Designing a nanobody against a bacterial PIN domain protein

A proline in a surface loop marks the site on this target, a bacterial PIN domain-containing protein. Around it lie aspartates, arginines and a hydrophobic patch formed by helices. The binder is a nanobody of 119 residues.

Target sequence: MKHSVLLDTSFFIRLLNDEDPLHLNAVGYFKYFLENEIALKISTISIAEYCVLGELDDLPLKNVQIVPFNLKDAEKTGEFAKIIFTENKINVEKLSPRAIIPNDSKLFAQSDLDKTISHFVTSDVRSKNTLALLKKGTNPKFDIISIDVQYTETFGILDL

Starting nanobody: QWQLVESGGGLVQAGGSLRLSCTASGFAFSDYEMGWYRQTAGNEREWVAFITIGGGTNYADSVKGRFTISRDNAKNTVYLQMNSLKPEDTAVYYCATYDLSLLGKPGYWGQGTPVTVSS

Predicted structure:
């Protein structure tokens, strides 16, 4: 399988709440990916975020492959975070030991290390800006889909 | 301190238009998704419209084609343009921030602005 996507916490929050304003967008992407045999992945980081107020059993894990955040992901997260901080004009050498690693750098590291992941899928359009900062210092192999744009527009599907 | 203040409500005849405004203070408005809700007497608040940080929009089916949500980040303001108003649009209208840490439920609410559409 050559194509998969990494879905973040925000995607699942929208997918699982039929009153969410982006619910139908999330459903559209979910169905599109399944119908086109695009593998769906969720990071254990995103599961942890969801479980602050949600329950593990809410997640459609029979349709979604769980990917653990491992040692190589951690190493690459540090490299990506350093680039993002540097390009955002933060003095890396003066960072406090408690400096918060940007959450996007963790998921970007996982997305880049997995050769099958073509896209990181989120409802937070600001992730595109973070990726733009990263691209100033390295060449990540994935791109971002923001689901505030409907899947028909993203994939050029005509609805006549 | 975080504040959301709605304005622009009032009385209007069916078929008319109103523009609601919601001005934010005390937080980084441009970092938040915003929505409009409405509430009739004896009912729960219902979602009306939503706008993302990037300007993407979505609407409840009952208002699609008649209402338009927009935002002006320079003025910390979200708007609801309501056209072709019907008596069933009569409600108190609230703006709210969206908070994904609350499983996509609204975080902060305004005080509301009443809208009455007469037949």
């Amino acid at each position: 399988m050559k194509h998969s996507v990494l879905l973040d916490t925000s995607f699942f929050i929208r997918l699982l709440n039929d009153e969410d304003p982006l619910h139908l967008n999330a459903v559209g992407y979910f169905k599109y990916f399944l119908e086109n045999e695009i593998a769906l992945k969720i990071s254990t980081i995103s599961i942890a975020e969801y479980c602050v107020l949600g329950e593990l059993d809410d997640l459609p894990l029979k349709n979604v492959q769980i990917v653990p955040f491992n040692l190589k992901d951690a190493e690459k997260t540090g490299e990506f975070a350093k680039i993002i901080f540097t390009e955002n004009k933060i003095n890396v050498e003066k960072l406090s030991p408690r400096a918060i690693i940007p959450n996007d750098s963790k998921l970007f590291a996982q997305s880049d290390l997995d050769k099958t992941i073509s896209h990181f899928v989120t409802s937070d359009v600001r992730s595109k800006n973070t990726l733009a900062l990263l691209k100033k210092g390295t060449n990540p192999k994935f791109d971002i889909i923001s689901i505030d744009v409907q899947y028909t527009e993203t994939f050029g599907i005509l609805d006549l | 301190q975080w504040q959301l203040v709605e304005s622009g409500g009032g009385l209007v005849q069916a078929g008319g238009s109103l523009r609601l405004s919601c001005t934010a203070s005390g937080f980084a408005f441009s970092d938040y998704e915003m929505g409009w809700y409405r509430q009739t007497a004896g009912n729960e608040r219902e979602w009306v419209a939503f706008i993302t940080i990037g300007g993407g929009t979505n609407y409840a089916d009952s208002v699609k084609g008649r209402f338009t949500i927009s935002r002006d980040n320079a003025k910390n303001t979200v708007y609801l343009q309501m056209n072709s108003l019907k008596p069933e649009d009569t409600a108190v209208y609230y703006c709210a921030t969206y908070d994904l840490s609350l499983l996509g439920k609204p975080g902060y609410w305004g005080q509301g602005t009443p809208v009455t559409v007469s037949s």

Numbering runs sequentially along each chain and follows no antibody scheme. All structures and outcomes come from computed models of the complex and assessments of their interfaces, not from measurements.

At the start, binder W47, F50, N58 and Y98 surround the proline, target P21. Binder D31 and E33 form salt bridges with target R126 and R14, respectively, and binder T52 hydrogen-bonds to target D148. In CDR3, L100 lies against target I13 and R14, while L103 covers the hydrophobic patch of target I13, Y50 and L53. Each variant is made from the best design so far, called the reference, and is compared with it.

1. What does L to I at position 102, in CDR3, do? Prediction: The edit is predicted to destabilize the complex, so the starting design remains the reference. Leucine only grazes target L53, and the variant cannot be placed reliably on the target. Isoleucine branches nearer the backbone and may alter the loop's shape, but so slight a contact does not explain the loss.

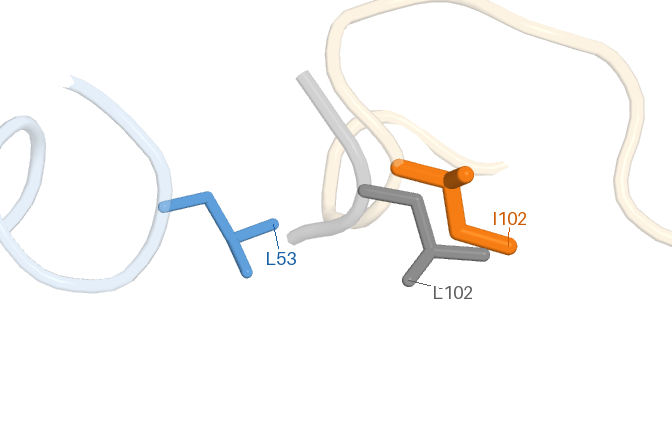
L to I at position 102 is shown near target L53, with the old side chain gray, the new one orange and the target blue. These views use one predicted model apiece and draw its polar contacts as dashes; the text goes by what most predictions agree on, which may be fewer bonds.

2. How does L to V at position 103, also in CDR3, fare? Prediction: It is expected to reduce affinity and is dropped. Leucine spans target I13, Y50 and L53, whereas the valine variant has no dependable binding geometry. Valine is also hydrophobic but one carbon shorter, so it may fail to reach across the patch.

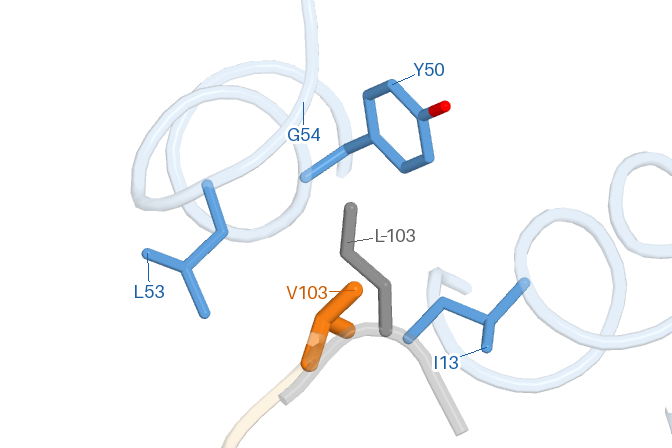
L to V at position 103 is shown with target I13, Y50, L53 and G54.

3. What follows from S to P at position 101 in CDR3? Prediction: The modelled complex is destabilized, and serine stays. It has only a glancing contact with target L53, and the variant's placement is uncertain. Proline restricts the backbone and removes an amide hydrogen, which could disturb how the loop presents its neighboring leucines.

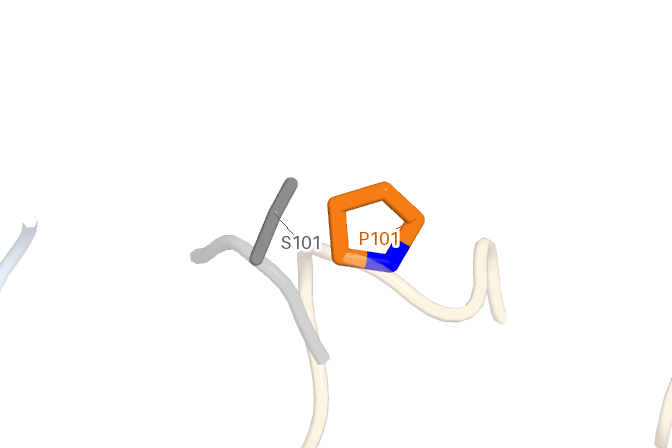
S to P at position 101 is shown, with no target residue close enough to be drawn.

4. What about L to H at position 103? Prediction: This edit is predicted to stabilize the complex, and the variant becomes the reference. Histidine keeps leucine's contacts with target I13, Y50 and L53 and adds a hydrogen bond to the Y50 backbone. Its ring plausibly supplies the reach that valine lacks, together with a polar group.

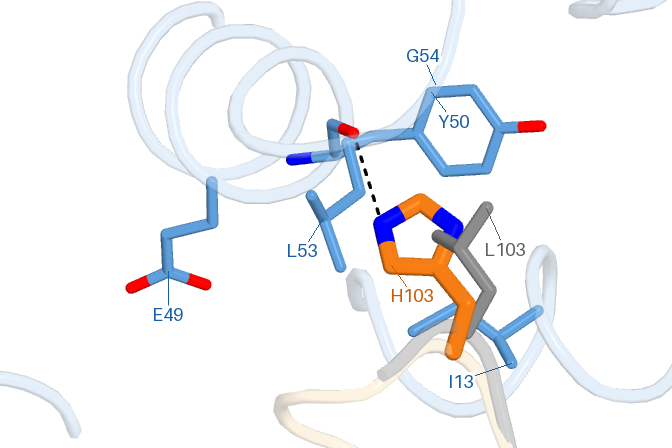
L to H at position 103 is shown with target I13, E49, Y50, L53 and G54.

5. How does G to K at position 104, in CDR3, affect binding? Prediction: Reduced affinity is expected, so glycine is kept. It sits at the fringe of target I13 and D20. Although lysine could in principle pair with the aspartate, no trustworthy arrangement emerges. The loop may need glycine's small size or backbone freedom.

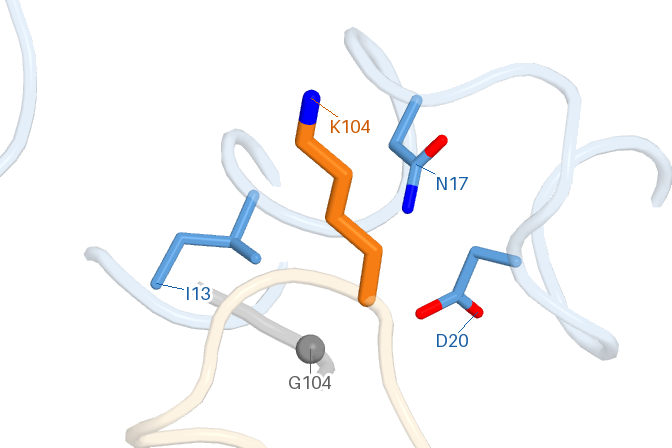
G to K at position 104 is shown with target I13, N17 and D20.

6. What happens with Y to H at position 98 in CDR3? Prediction: It is predicted to destabilize the complex and is set aside. In the reference, tyrosine rests on target P21 and hydrogen-bonds to target D20. The variant's contacts are unresolved, but the smaller histidine may be unable to do both jobs.

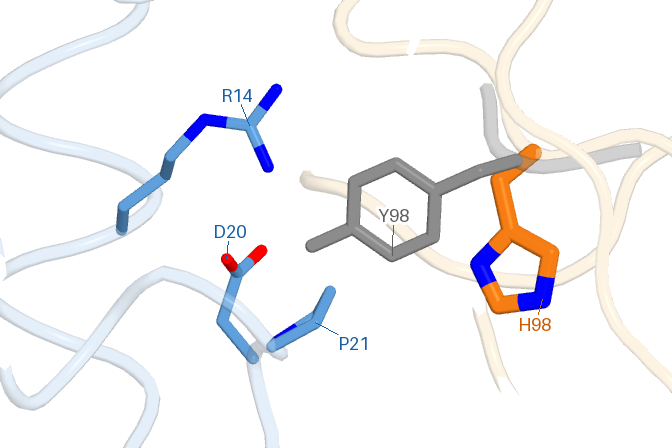
Y to H at position 98 is shown with target R14, D20 and P21.

7. What is the joint effect of Y to F at position 32, N to K at position 58 and H to I at position 103, one in each CDR? Prediction: Together they are expected to reduce affinity sharply, and none is kept. Binder Y32 has no consistent target contact, but N58 and H103 hydrogen-bond to the target backbone at P21 and Y50, respectively. Replacing those two polar groups may contribute, though without a reliable model or separate variants no single edit can be blamed.

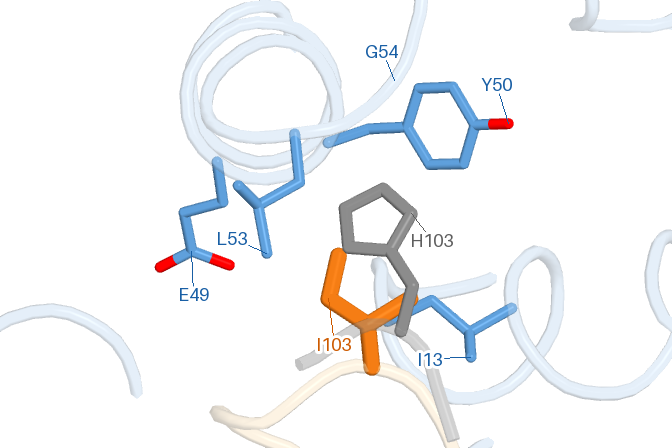
H to I at position 103 is shown with target I13, E49, Y50, L53 and G54.

8. What does G to Y at position 54, in CDR2, bring? Prediction: The complex is predicted to be strongly destabilized, leaving the reference unchanged. Glycine just brushes target V125 and D148, and the variant finds no convincing fit. A large aromatic ring probably crowds this spot or distorts a turn that depends on glycine.

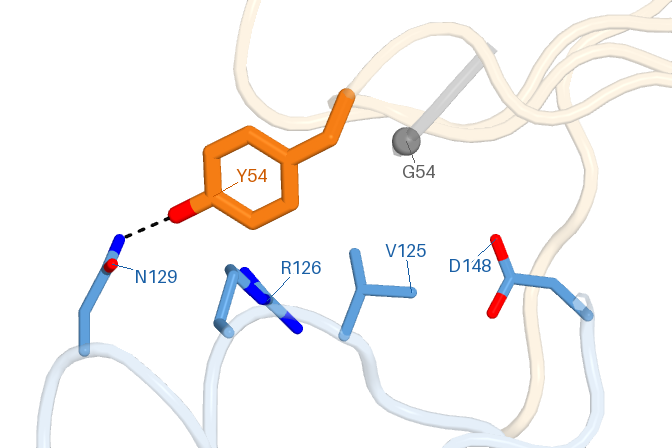
G to Y at position 54 is shown with target V125, R126, N129 and D148.

9. How does N to T at position 58, in CDR2, compare? Prediction: Threonine is expected to enhance affinity and is carried forward. Like the reference's asparagine, it hydrogen-bonds to the backbone of target P21, and it also nestles against that residue. A hydroxyl and a methyl group may be a good match for proline's polar carbonyl and nonpolar ring.

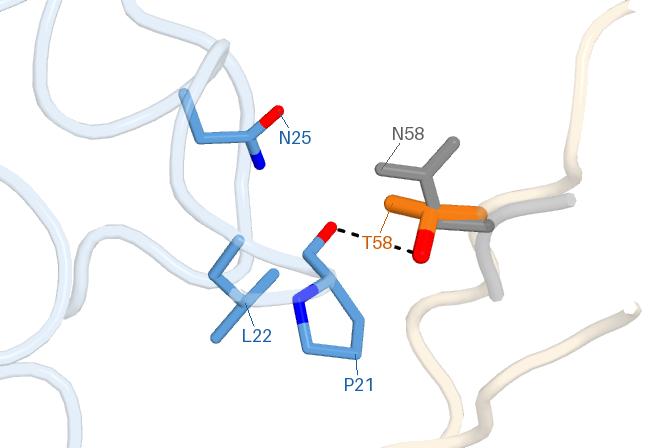
N to T at position 58 is shown with target P21, L22 and N25.

10. What comes of T to S at position 52 in CDR2? Prediction: The edit is predicted to stabilize the complex, giving a new reference. Serine retains the hydrogen bond and close contact with target D148 but gives up threonine's contact with target L22. The salt bridge from binder D31 to target R126 also disappears. These losses do not explain a gain, though removing the methyl may let the hydroxyl sit more comfortably.

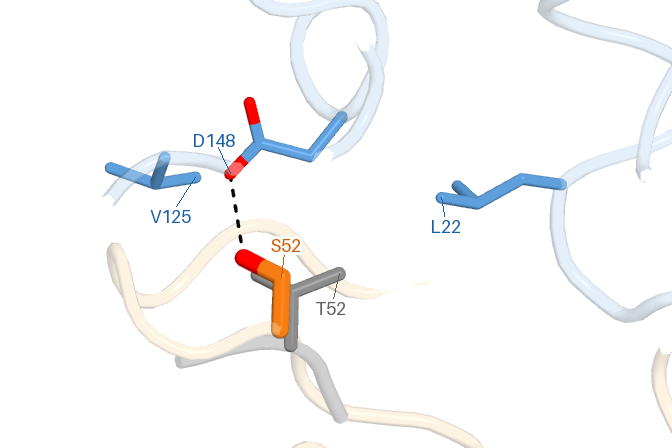
T to S at position 52 is shown with target L22, V125 and D148.

11. What does L to I at position 102 do in this reference? Prediction: Expected affinity is about the same, and the edit is not adopted. Leucine skims target L53, while isoleucine makes no lasting target contact. The penalty seen in the starting design is absent, suggesting that the effect depends on the rest of the binder.

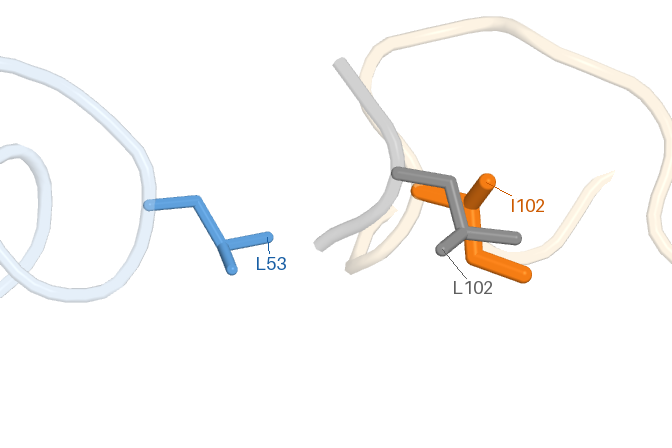
L to I at position 102 is shown with target L53.

12. How does G to N at position 56, in CDR2, turn out? Prediction: Enhanced affinity is expected, and this variant takes over as the reference. Glycine hardly reaches target D148, whereas asparagine lies against it and forms a hydrogen bond. An amide is a suitable donor for a carboxylate, and giving D148 a second partner beside binder S52 probably accounts for the gain.

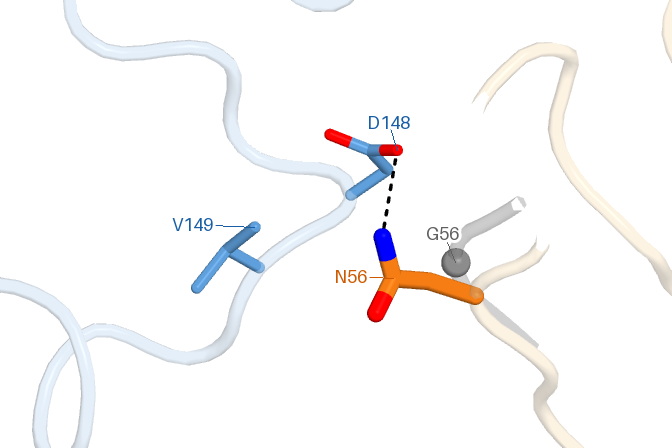
G to N at position 56 is shown with target D148 and V149.

13. With binder N56 in place, what is the effect of L to I at position 102? Prediction: The modelled complex is about as stable as before, so the reference stands. Leucine's faint contact with target L53 again gives way to no persistent contact. Binder H103 also loses its hydrogen bond to the target Y50 backbone, which suggests that this bond matters little here.

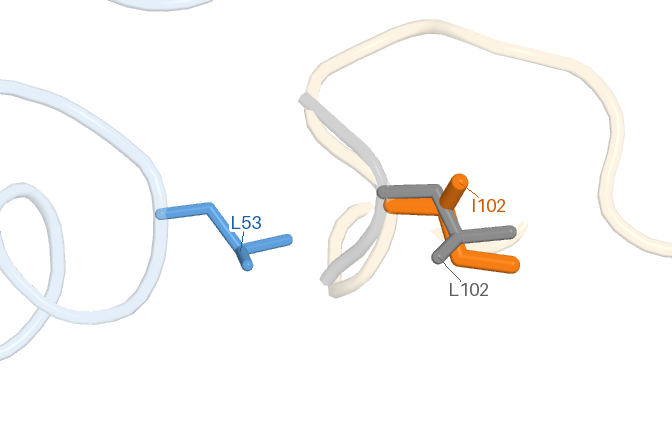
L to I at position 102 is shown beside target L53.

14. What results from A to T at position 28 in CDR1? Prediction: Affinity is expected to remain much the same, and alanine stays. Neither side chain engages the target consistently, so the added hydroxyl has no evident partner there. The bond from binder H103 to the target Y50 backbone again vanishes without apparent cost.

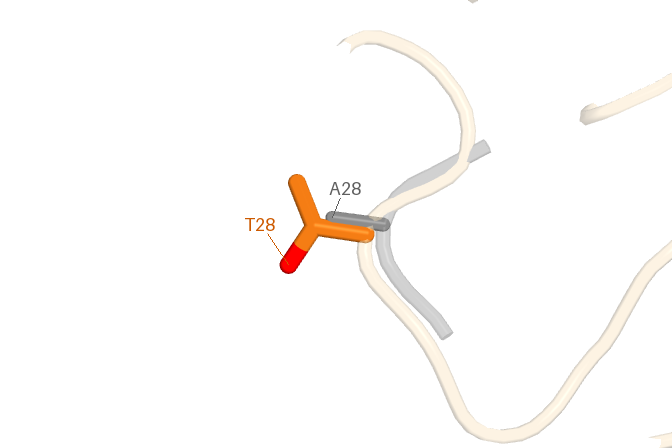
A to T at position 28 is shown, with no target residue near enough to be drawn.

15. How do S to G at position 52, Y to R at position 98 and G to P at position 104 act together? Prediction: They are predicted to destabilize the complex greatly, and all are discarded. The edits remove the hydroxyl that bonds to target D148, replace the ring lying on target P21, and stiffen CDR3 beside target I13 and D20. Any of these could hurt, but the variant has no reliable placement and their shares cannot be separated.

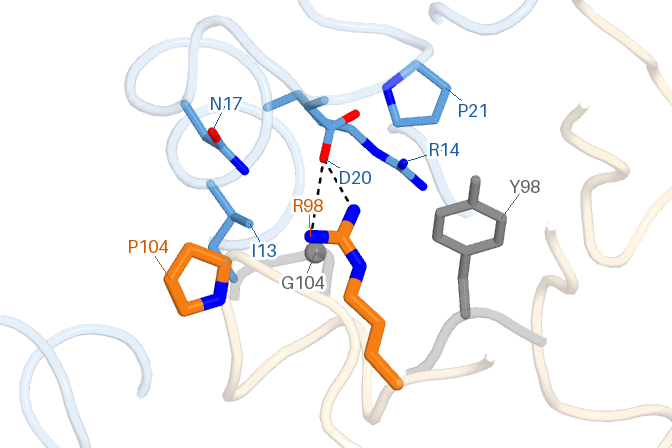
Y to R at position 98 and G to P at position 104 are shown with target I13, R14, N17, D20 and P21.

16. How do D to E at position 99, S to T at position 101 and L to I at position 102 act together in CDR3? Prediction: The combination is expected to enhance affinity, and all three enter the reference. Position 99 has no regular target contact before or after, and position 101 shifts its light touch from target L53 to I13. Isoleucine settles against target Y50 and L53, where leucine only grazes L53. Elsewhere, binder Y98 regains its hydrogen bond to target D20, and binder L100 its contacts with target I13 and R14. Binder H103 gives up target I13 and Y50, including the backbone bond. The loop seems to reseat as a unit, so no one edit earns the credit.

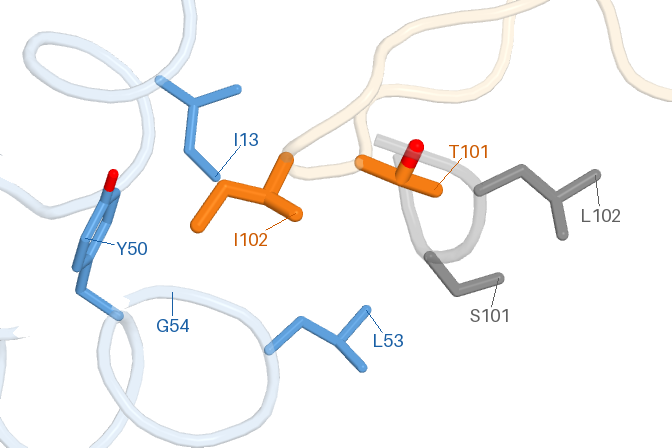
L to I at position 102 and S to T at position 101 are shown with target I13, Y50, L53 and G54, the old binder laid onto the new pose.

17. What does S to T at position 52 do alongside the edited CDR3? Prediction: It is predicted to destabilize the complex, so serine remains. Both residues contact and hydrogen-bond to target D148, and threonine adds contact with target L22. This agrees with variant 10: the extra methyl appears to fit less well, even though it touches more of the target.

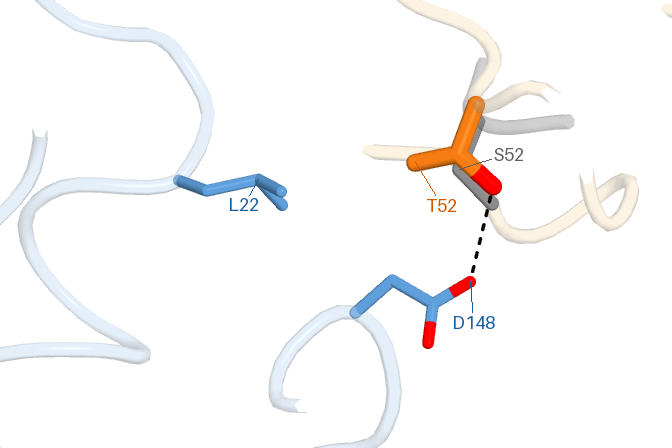
S to T at position 52 is shown with target L22 and D148.

The best design overall is variant 16, which differs from the start by carrying S52, N56, T58, E99, T101, I102 and H103. Together these edits are expected to enhance affinity greatly, and the interface is modelled with confidence.

Final nanobody: QWQLVESGGGLVQAGGSLRLSCTASGFAFSDYEMGWYRQTAGNEREWVAFISIGGNTTYADSVKGRFTISRDNAKNTVYLQMNSLKPEDTAVYYCATYELTIHGKPGYWGQGTPVTVSS

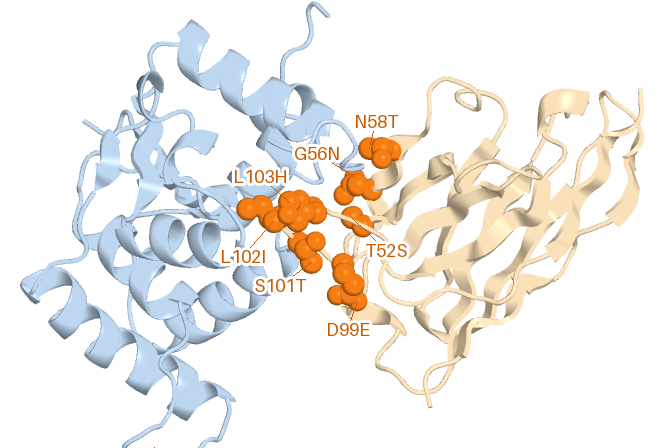
The whole final complex is shown with the target pale blue, the binder pale orange and the side chains that differ from the start as orange spheres.

What does this target want from a binder? Around target P21, the predictions favor an aromatic enclosure made of framework W47, F50 and Y98, with F50 also touching target L22 and the tyrosine hydroxyl reaching target D20. Threonine at binder position 58 adds a hydrogen bond to the proline's backbone. At target D148 they favor compact hydrogen-bond donors: serine in preference to threonine at position 52, and asparagine at 56.

Along the helices, the favored design keeps acidic E33 paired with target R14 and uses branched hydrophobic side chains elsewhere. Binder I53 meets target R126, L100 meets target S10, I13 and R14, and I102 meets target Y50 and L53. That last isoleucine appears in an improved variant only alongside E99 and T101. Histidine is favored over leucine and valine at position 103 when edited alone, although it is not among the main contacts of the final interface.

The predictions argue against tyrosine in place of binder G54 most strongly among single edits, and also against lysine at 104, proline at 101, histidine at 98 and valine at 103. Taken together, they favor side chains just long enough to reach a suitable partner while leaving the loops room to fit.